A tyrosine flanked by two acidic residues marks the site on this target, a BTB domain-containing protein from Ceratobasidiaceae. The binder is an antibody Fv, numbered sequentially along each chain. All structures are computed, and every verdict on binding is a prediction drawn from a modeled interface.

Target: MPETYTIIIRGEKFVLSQAQVEYDSPNYFTACFLGEFTESQSRALELSRDPELFKIVLDYLSGYEVLPLHKSAIPKRMSSQAALRNLLADAEFYQLDELIDQVNSAIEEQTSVKPPYLSPYVLLCMV

Starting design: VH: QVQLVQSGAEVKKPGASVKVSCKASGYTFTRYNINWVRQAPGQGLEWMGNIFVVINTPNYNEKFKNRVTMTRDTSTSTVYMELSSLRSEDTAVYYCARRTKKGFDYWGQGTLVTVSS VL: DIVMTQSPDSLAVSLGERATINCKSSQSLLHSLNGRNRLTWYQQKPGQPPKLLIYWASNRASGVPDRFSGSGSGTDFTLTISSLQAEDVAVYYCQNDSSLPGTFGGGTKVEIK

Co-folded model of the target and the binder:
């Protein structure tokens, strides 16, 4: 009855509880770890995804709000736009349906057309 | 417009095998697992197993695990359930159903399998 | 395995009156982190496949009339039909919808009295 599961991403080890695995279920983790009545062959999974983005995913699976992304949560090598799109790619890879919805909403807010704040000069140039 | 369409009714003799198909449409086939549930005449629902389509991994109810095989064909968006060594008590309607976060949200029409001597 | 126990096995209710169906699980279906009860109700009319009725114990599926409601938490759950209609004659099943699809209750047949 060990209720913990290990994810190894580029040498970084992350430990998940069964409650975290099932937070947004069914998903890739439930398929890999919880798919049998009797037992799983492995309690560990090796992935080649991004470990900084996985820290955000792990916070989500722990029940924390992760959106909007705080500057300190964004990997230093990514813009906030890139971080959201890469997080979406990882949410889709892990098949986390509710996280996918949340990230899509955050992307839509970033890219939605707002009533233009336009100076008279900018409006003149666009016509 | 999610749809699960099953193969037609079958009549089998004891000791034979049956293979029921379930063709999915209207969604990304690999996203959701497909479950098989049977119902003997006048009886309740009995979960037989599922298949995680994305990783091609079946999970069987212990009652059936020595006699059932669940497979998928991604090129045709179809899952299959094969039950071998049929007995008269295997006479039932066999359903496929898609599982999402809301439970079994779409069901096939059912396939009657009759096992008679 | 989580055992799902429904009561009663059958129920006769006059048109327009309330029908109450109980379901008990052998283990809690409440998820500790998201607070959802993974309990699902299905309706099955004669000759038809089951139809999703209620998910997460209390959420009506699309197209389900307001007279259907689900309640309960943990191990004890209730499906209520506030004013029974002729088309509600069916067998009702609860299901454990935790990490695997789980098990079904034995069903409750609802008839017109």
């Amino acid at each position: 009855m060990p209720e913990t599961y290990t994810i190894i991403i580029r040498g970084e080890k992350f430990v998940l509880s069964q409650a975290q695995v099932e937070y947004d279920s069914p998903n890739y983790f439930t398929a890999c770890f919880l798919g049998e009545f009797t037992e799983s062959q492995s309690r560990a999974l090796e992935l080649s995804r991004d470990p900084e983005l996985f820290k955000i995913v792990l916070d989500y699976l722990s029940g924390y709000e992760v959106l909007p992304l705080h500057k300190s949560a964004i990997p230093k090598r990514m813009s906030s736009q890139a971080a959201l799109r890469n997080l979406l790619a990882d949410a889709e890879f892990y098949q986390l349906d509710e996280l996918i919805d949340q990230v899509n909403s955050a992307i839509e807010e970033q890219t939605s057309v707002k009533p233009p704040y336009l100076s008279p000069y900018v409006l003149l140039c666009m016509v | 417009q999610v749809q699960l369409v099953q193969s037609g009714a079958e009549v089998k003799k004891p000791g034979a095998s049956v293979k029921v198909s379930c063709k999915a449409s209207g969604y990304t086939f690999t996203r959701y697992n497909i479950n098989w549930v049977r119902q003997a005449p006048g009886q309740g629902l009995e979960w037989m197993g599922n298949i995680f389509v994305v990783i091609n991994t079946p999970n069987y109810n212990e009652k059936f695990k020595n006699r059932v095989t669940m497979t998928r064909d991604t090129s045709t968006s179809t899952v299959y359930m094969e039950l071998s060594s049929l007995r008269s008590e295997d006479t039932a309607v066999y359903y496929c159903a898609r599982r999402t976060k809301k439970g079994f949200d779409y069901w096939g029409q059912g396939t009657l399998v009759t096992v008679s001597s | 395995d989580i055992v799902m126990t429904q009561s009663p096995d059958s129920l006769a209710v006059s048109l327009g009156e309330r029908a109450t169906i109980n379901c008990k699980s052998s283990q809690s279906l409440l998820h500790s982190l998201n607070g959802r009860n993974r309990l699902t109700w299905y309706q099955q009319k004669p000759g038809q496949p089951p139809k999703l009725l209620i998910y997460w114990a209390s959420n009506r599926a699309s197209g389900v009339p307001d007279r259907f409601s689900g309640s309960g938490s943990g191990t004890d759950f209730t499906l209520t039909i506030s004013s029974l209609q002729a088309e509600d004659v069916a067998v009702y099943y609860c299901q454990n919808d935790s990490s695997l699809p789980g098990t079904f209750g034995g069903g409750t047949k609802v008839e017109i009295k």

Light-chain CDR-L1 initially lies against that tyrosine, target Y23, while the heavy chain reaches target A31, E36 and the acidic D97, E98 and D101. Each trial edits the working design, the best so far.

## Trial 1: heavy-chain 59

With N to D at heavy-chain position 59, in CDR-H2, the binder is predicted to engage the target far less tightly. The hydrogen bond to target E36's backbone survives, but packing on G35 goes, as does heavy-chain I55's contact with target A31. A negative charge beside E36 may outweigh contacts gained elsewhere.

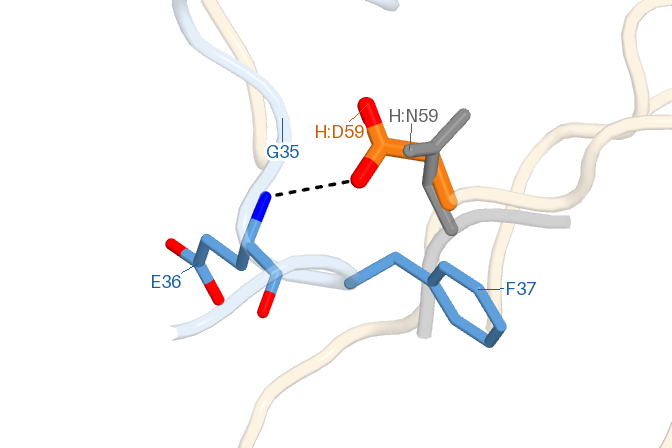
Heavy-chain N to D at 59 near target G35, E36 and F37, with the old side chain overlaid in gray, the new in orange and the target in blue. Throughout, dashed lines are the polar contacts of just the one model drawn; the text goes by what most predictions agree on, which may be fewer bonds.

## Trial 2: heavy-chain 54 and 101

Heavy-chain V to H at position 54 (CDR-H2) and K to R at 101 (CDR-H3) are predicted to perform like the working design. Histidine turns a marginal contact with target Q95 into a hydrogen bond and also bonds to F93's backbone. Arginine keeps lysine's salt bridge to target D101 and adds E98. These extra bonds bring no evident gain.

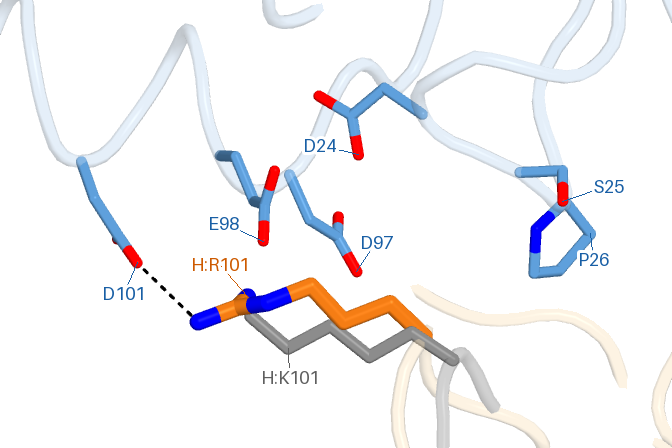
Heavy-chain K to R at 101 near target D97, E98 and D101.

## Trial 3: heavy-chain 99 and 101, light-chain 99

Following heavy-chain R to W at position 99 and K to N at 101, plus light-chain S to Y at 99, the modeled complex is about equally stable. Among these CDR3 edits, tryptophan packs on target P26, asparagine trades the D101 salt bridge for a hydrogen bond to D24, and tyrosine loses serine's bond to E22. Gains and losses may cancel.

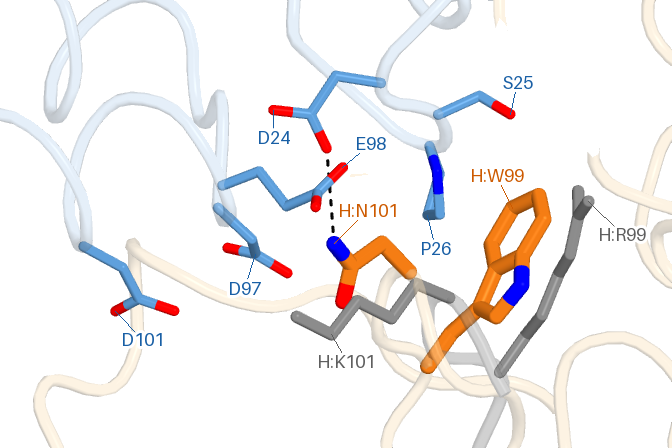
Heavy-chain R to W at 99 and K to N at 101 near target D24, P26 and D97.

## Trial 4: heavy-chain 52 and 101

The variant with heavy-chain F to D at position 52 (CDR-H2) and K to R at 101 is expected to bind about as tightly as the working design. Aspartate still packs on target A31, suggesting the ring is dispensable. Arginine adds a salt bridge to target D97.

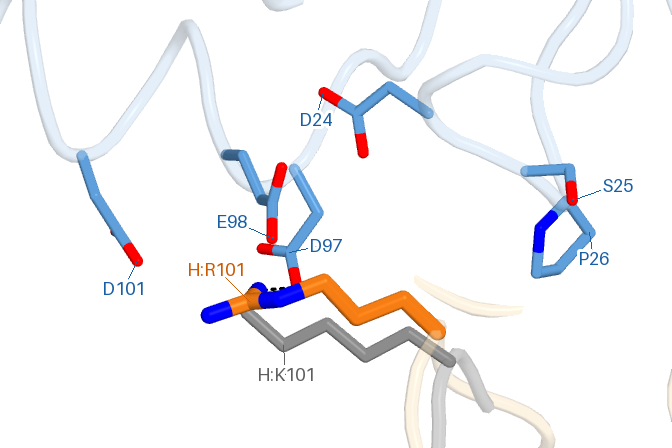
Heavy-chain K to R at 101 beside target D97, E98 and D101.

## Trial 5: light-chain 38

With R to K at light-chain position 38, in CDR-L1, predicted binding is worse. Lysine hydrogen-bonds to target S25, which arginine only grazed. However, heavy-chain I55 leaves target A31 and heavy-chain N59 loses its bond to target E36, so the cost may arise across the interface.

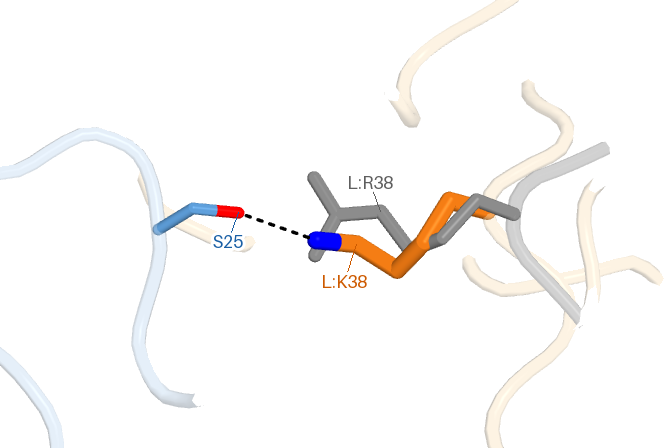
Light-chain R to K at 38 near target S25.

## Trial 6: heavy-chain 31

Changing R to T at heavy-chain position 31, in CDR-H1, gives far weaker predicted engagement. Short, neutral threonine cannot replace the salt bridge to target D97, and heavy-chain N59 also loses target G35 and E36. The arginine probably anchors the pose.

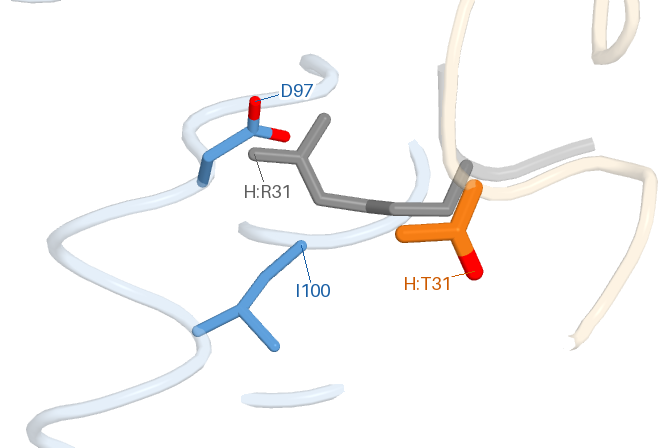
Heavy-chain R to T at 31 near target D97 and I100, with the old binder overlaid on the new pose.

## Trial 7: heavy-chain 32

The binder bearing Y to H at heavy-chain position 32, in CDR-H1, is predicted to match the working design. Tyrosine's hydrogen bond to target D97 fades to a glancing contact, so that bond seems to matter little.

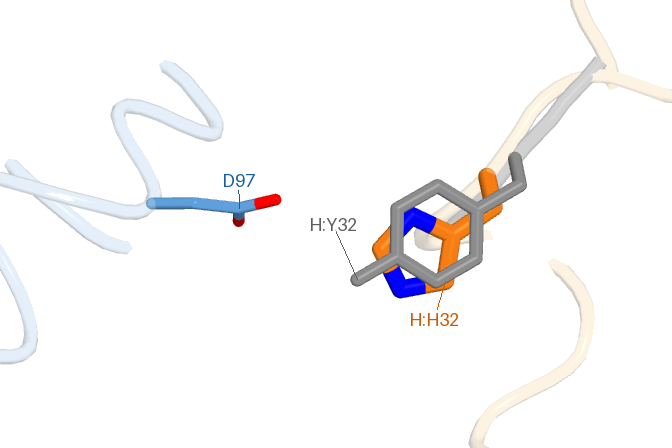
Heavy-chain Y to H at 32 near target D97.

## Trial 8: heavy-chain 32, light-chain 32 and 36

Following heavy-chain Y to I at position 32, with light-chain S to T at 32 and R to S at 36, the complex is predicted to be far less stable. The edits remove the groups bonding to target D97 and E98 and alter a CDR-L1 residue near target A19. No reliable pose emerges, and no single edit can be blamed.

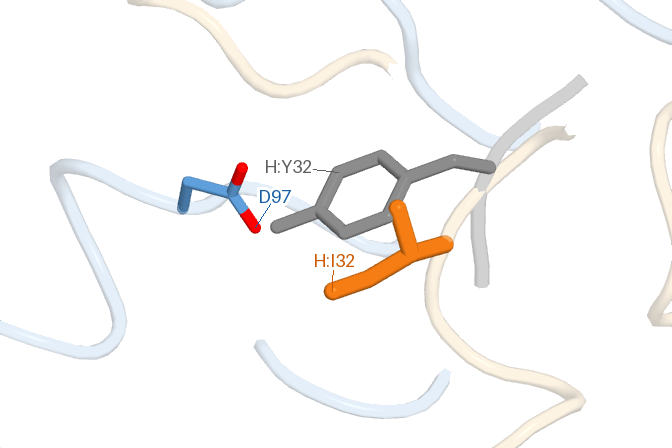
Heavy-chain Y to I at 32, with target D97.

## Trial 9: heavy-chain 52 and 57, light-chain 99

The variant with heavy-chain F to A at position 52 and T to N at 57, plus light-chain S to G at 99, is expected to bind more tightly. Alanine still packs on target A31, and asparagine bonds to A31's backbone, where threonine had no lasting contact. Glycine bonds to target E22 through its own backbone, and light-chain L100 gains target L34. Smaller side chains may let the loops settle closer. The working design adopts all three edits.

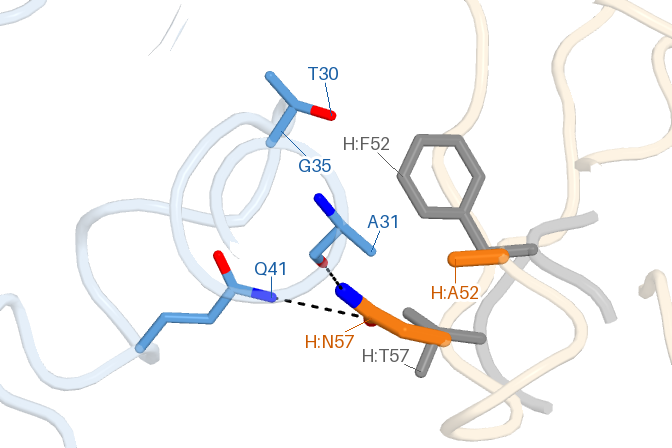
Heavy-chain F to A at 52 and T to N at 57 near target T30, A31 and G35.

## Trial 10: light-chain 34 and 56

With light-chain N to H at position 34 (CDR-L1) and W to R at 56 (CDR-L2), predicted binding is worse. Histidine still packs on target Y23 but loses asparagine's bond to its backbone, and light-chain H31 slips off target E22. Arginine's new salt bridge to target E98 apparently does not compensate.

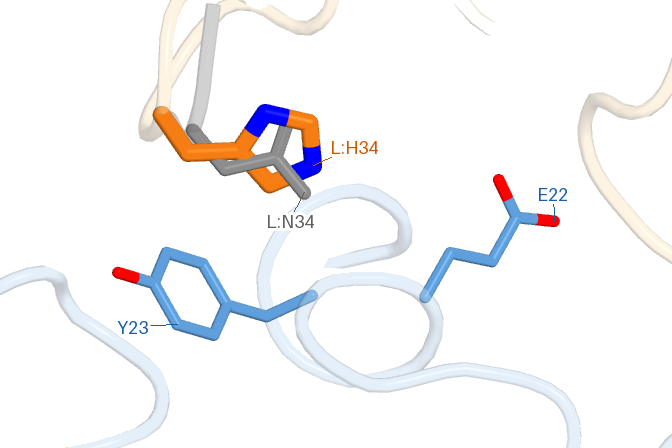
Light-chain N to H at 34 near target E22 and Y23.

## Trial 11: heavy-chain 31

The binder bearing R to D at heavy-chain position 31 is predicted to engage less tightly. As with threonine, the salt bridge to target D97 disappears, and heavy-chain K101 shifts from target D101 to D24. Both substitutions suggest this spot needs a long, positive side chain.

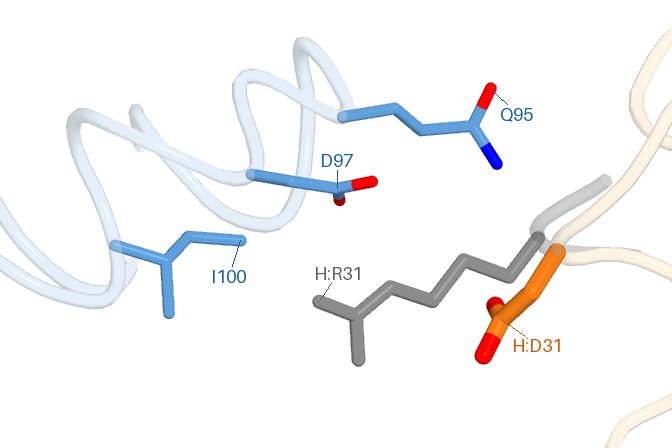
Heavy-chain R to D at 31 near target Q95, D97 and I100.

## Trial 12: heavy-chain 59 and 101

Heavy-chain N to S at position 59 and K to N at 101 are together predicted to outperform the working design. Packing on target G35 and E98 loosens and the D101 salt bridge goes, leaving both new residues in only light contact. The contacts do not explain the gain. Both edits are carried forward.

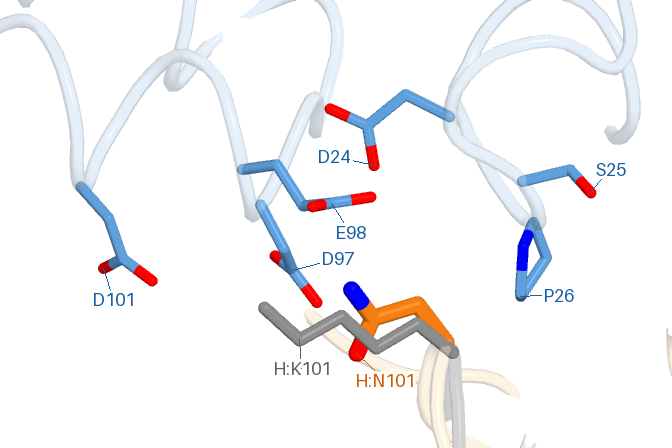
Heavy-chain K to N at 101 near target D24, D97, E98 and D101.

## Trial 13: heavy-chain 57 and 59

Following heavy-chain N to S at position 57 and S to N at 59, the modeled complex is about as stable as before. Position 57 lets go of target A31 and F37, while 59 bonds to E36's backbone in place of heavy-chain P58. One asparagine may partly stand in for the other.

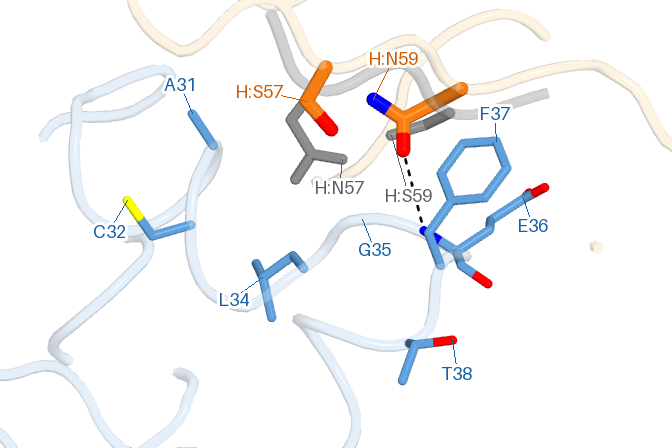
Heavy-chain N to S at 57 and S to N at 59 near target A31, E36 and F37.

## Trial 14: light-chain 101

Taken alone, P to S at light-chain position 101, in CDR-L3, is expected to tighten binding. Neither residue holds a target contact. Elsewhere, heavy-chain N33 gains target P26, and heavy-chain N101 and K102 bond to target E98 as light-chain R36 releases it. Removing a rigid proline may let nearby loops adjust. The edit joins the working design.

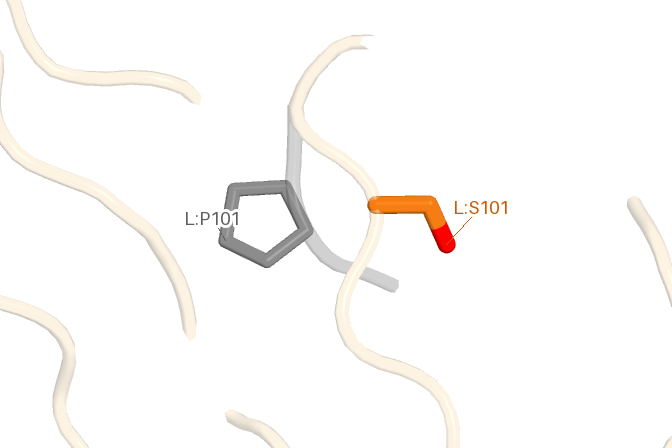
Light-chain P to S at 101, with no target residue close enough to draw.

## Trial 15: light-chain 98

With S to T at light-chain position 98, in CDR-L3, predicted binding is about the same. A faint contact with target S25 vanishes, along with light-chain R38's bond to S25, at little apparent cost.

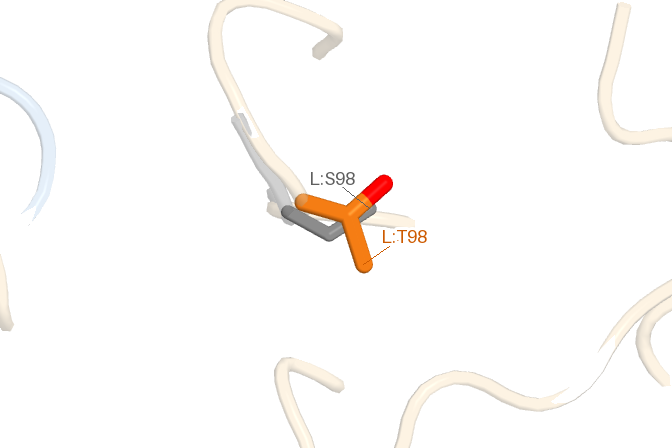
Light-chain S to T at 98, with no target residue within drawing range.

## Trial 16: heavy-chain 30 and 101

With heavy-chain T to S at position 30 (CDR-H1) and N to L at 101, the binder is predicted to engage about as tightly. Serine keeps the bond to target Q95, which comes from the binder's backbone. Leucine swaps a hydrogen bond to target E98 for packing on D24 and E98, while light-chain R36 regains its E98 salt bridge.

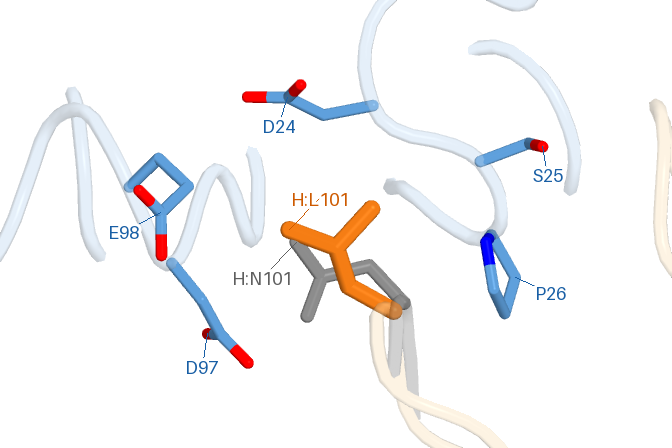
Heavy-chain N to L at 101 near target D24 and E98.

## Trial 17: heavy-chain 101, light-chain 32 and 34

Heavy-chain N to D at position 101, with light-chain S to D at 32 and N to S at 34, is predicted to perform like the working design. The heavy-chain aspartate sits near the like charges of target D24, D97 and E98. Light-chain D32 makes no lasting contact, and S34 packs on target Y23 without the backbone bond. Heavy-chain Y32 regains target D97, but the contacts leave this tolerance largely unexplained.

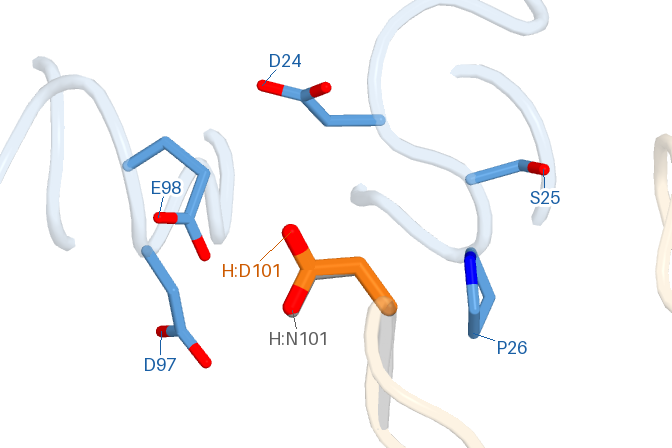
Heavy-chain N to D at 101 near target D24, D97 and E98.

## What the target wants

The best design comes from trial 14 and carries heavy-chain A52, N57, S59 and N101 with light-chain G99 and S101. Its interface is confidently modeled, and it is predicted to bind far better than the start.

Final design: VH: QVQLVQSGAEVKKPGASVKVSCKASGYTFTRYNINWVRQAPGQGLEWMGNIAVVINNPSYNEKFKNRVTMTRDTSTSTVYMELSSLRSEDTAVYYCARRTNKGFDYWGQGTLVTVSS VL: DIVMTQSPDSLAVSLGERATINCKSSQSLLHSLNGRNRLTWYQQKPGQPPKLLIYWASNRASGVPDRFSGSGSGTDFTLTISSLQAEDVAVYYCQNDSGLSGTFGGGTKVEIK

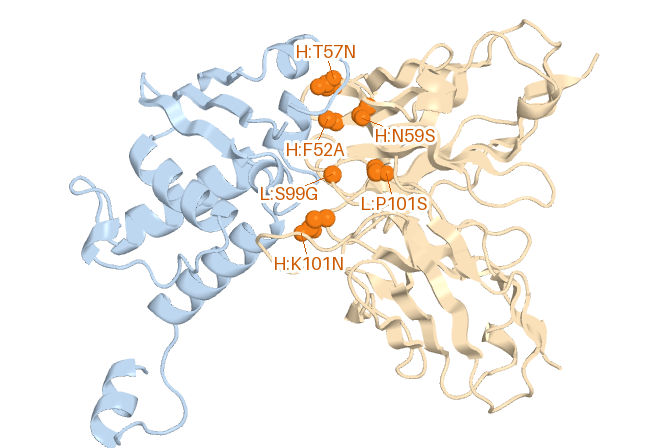
The final complex, target pale blue and binder pale orange, with changed side chains as orange spheres.

The predictions favor arginine at heavy-chain 31, paired with target D97. Heavy-chain K102 and light-chain R36 supply further positive charge opposite target E98 and D24, yet heavy-chain 101 tolerates charged, polar and nonpolar side chains, and extra salt bridges do not guarantee gains.

Along target A31 to F37, the favored combination is a small heavy-chain residue at 52, a hydrogen-bonding asparagine at 57 and a neutral polar residue at 59. Light-chain H31, L33 and N34 pack around target Y23, while nonpolar light-chain L100 covers target P26 and L34, flanked by a small residue at 99 and serine rather than proline at 101.

The models argue against replacing heavy-chain R31, placing an acid at heavy-chain 59, or swapping light-chain R38 for lysine. They also disfavor the combined edits of trials 8 and 10, although the responsible positions remain unresolved.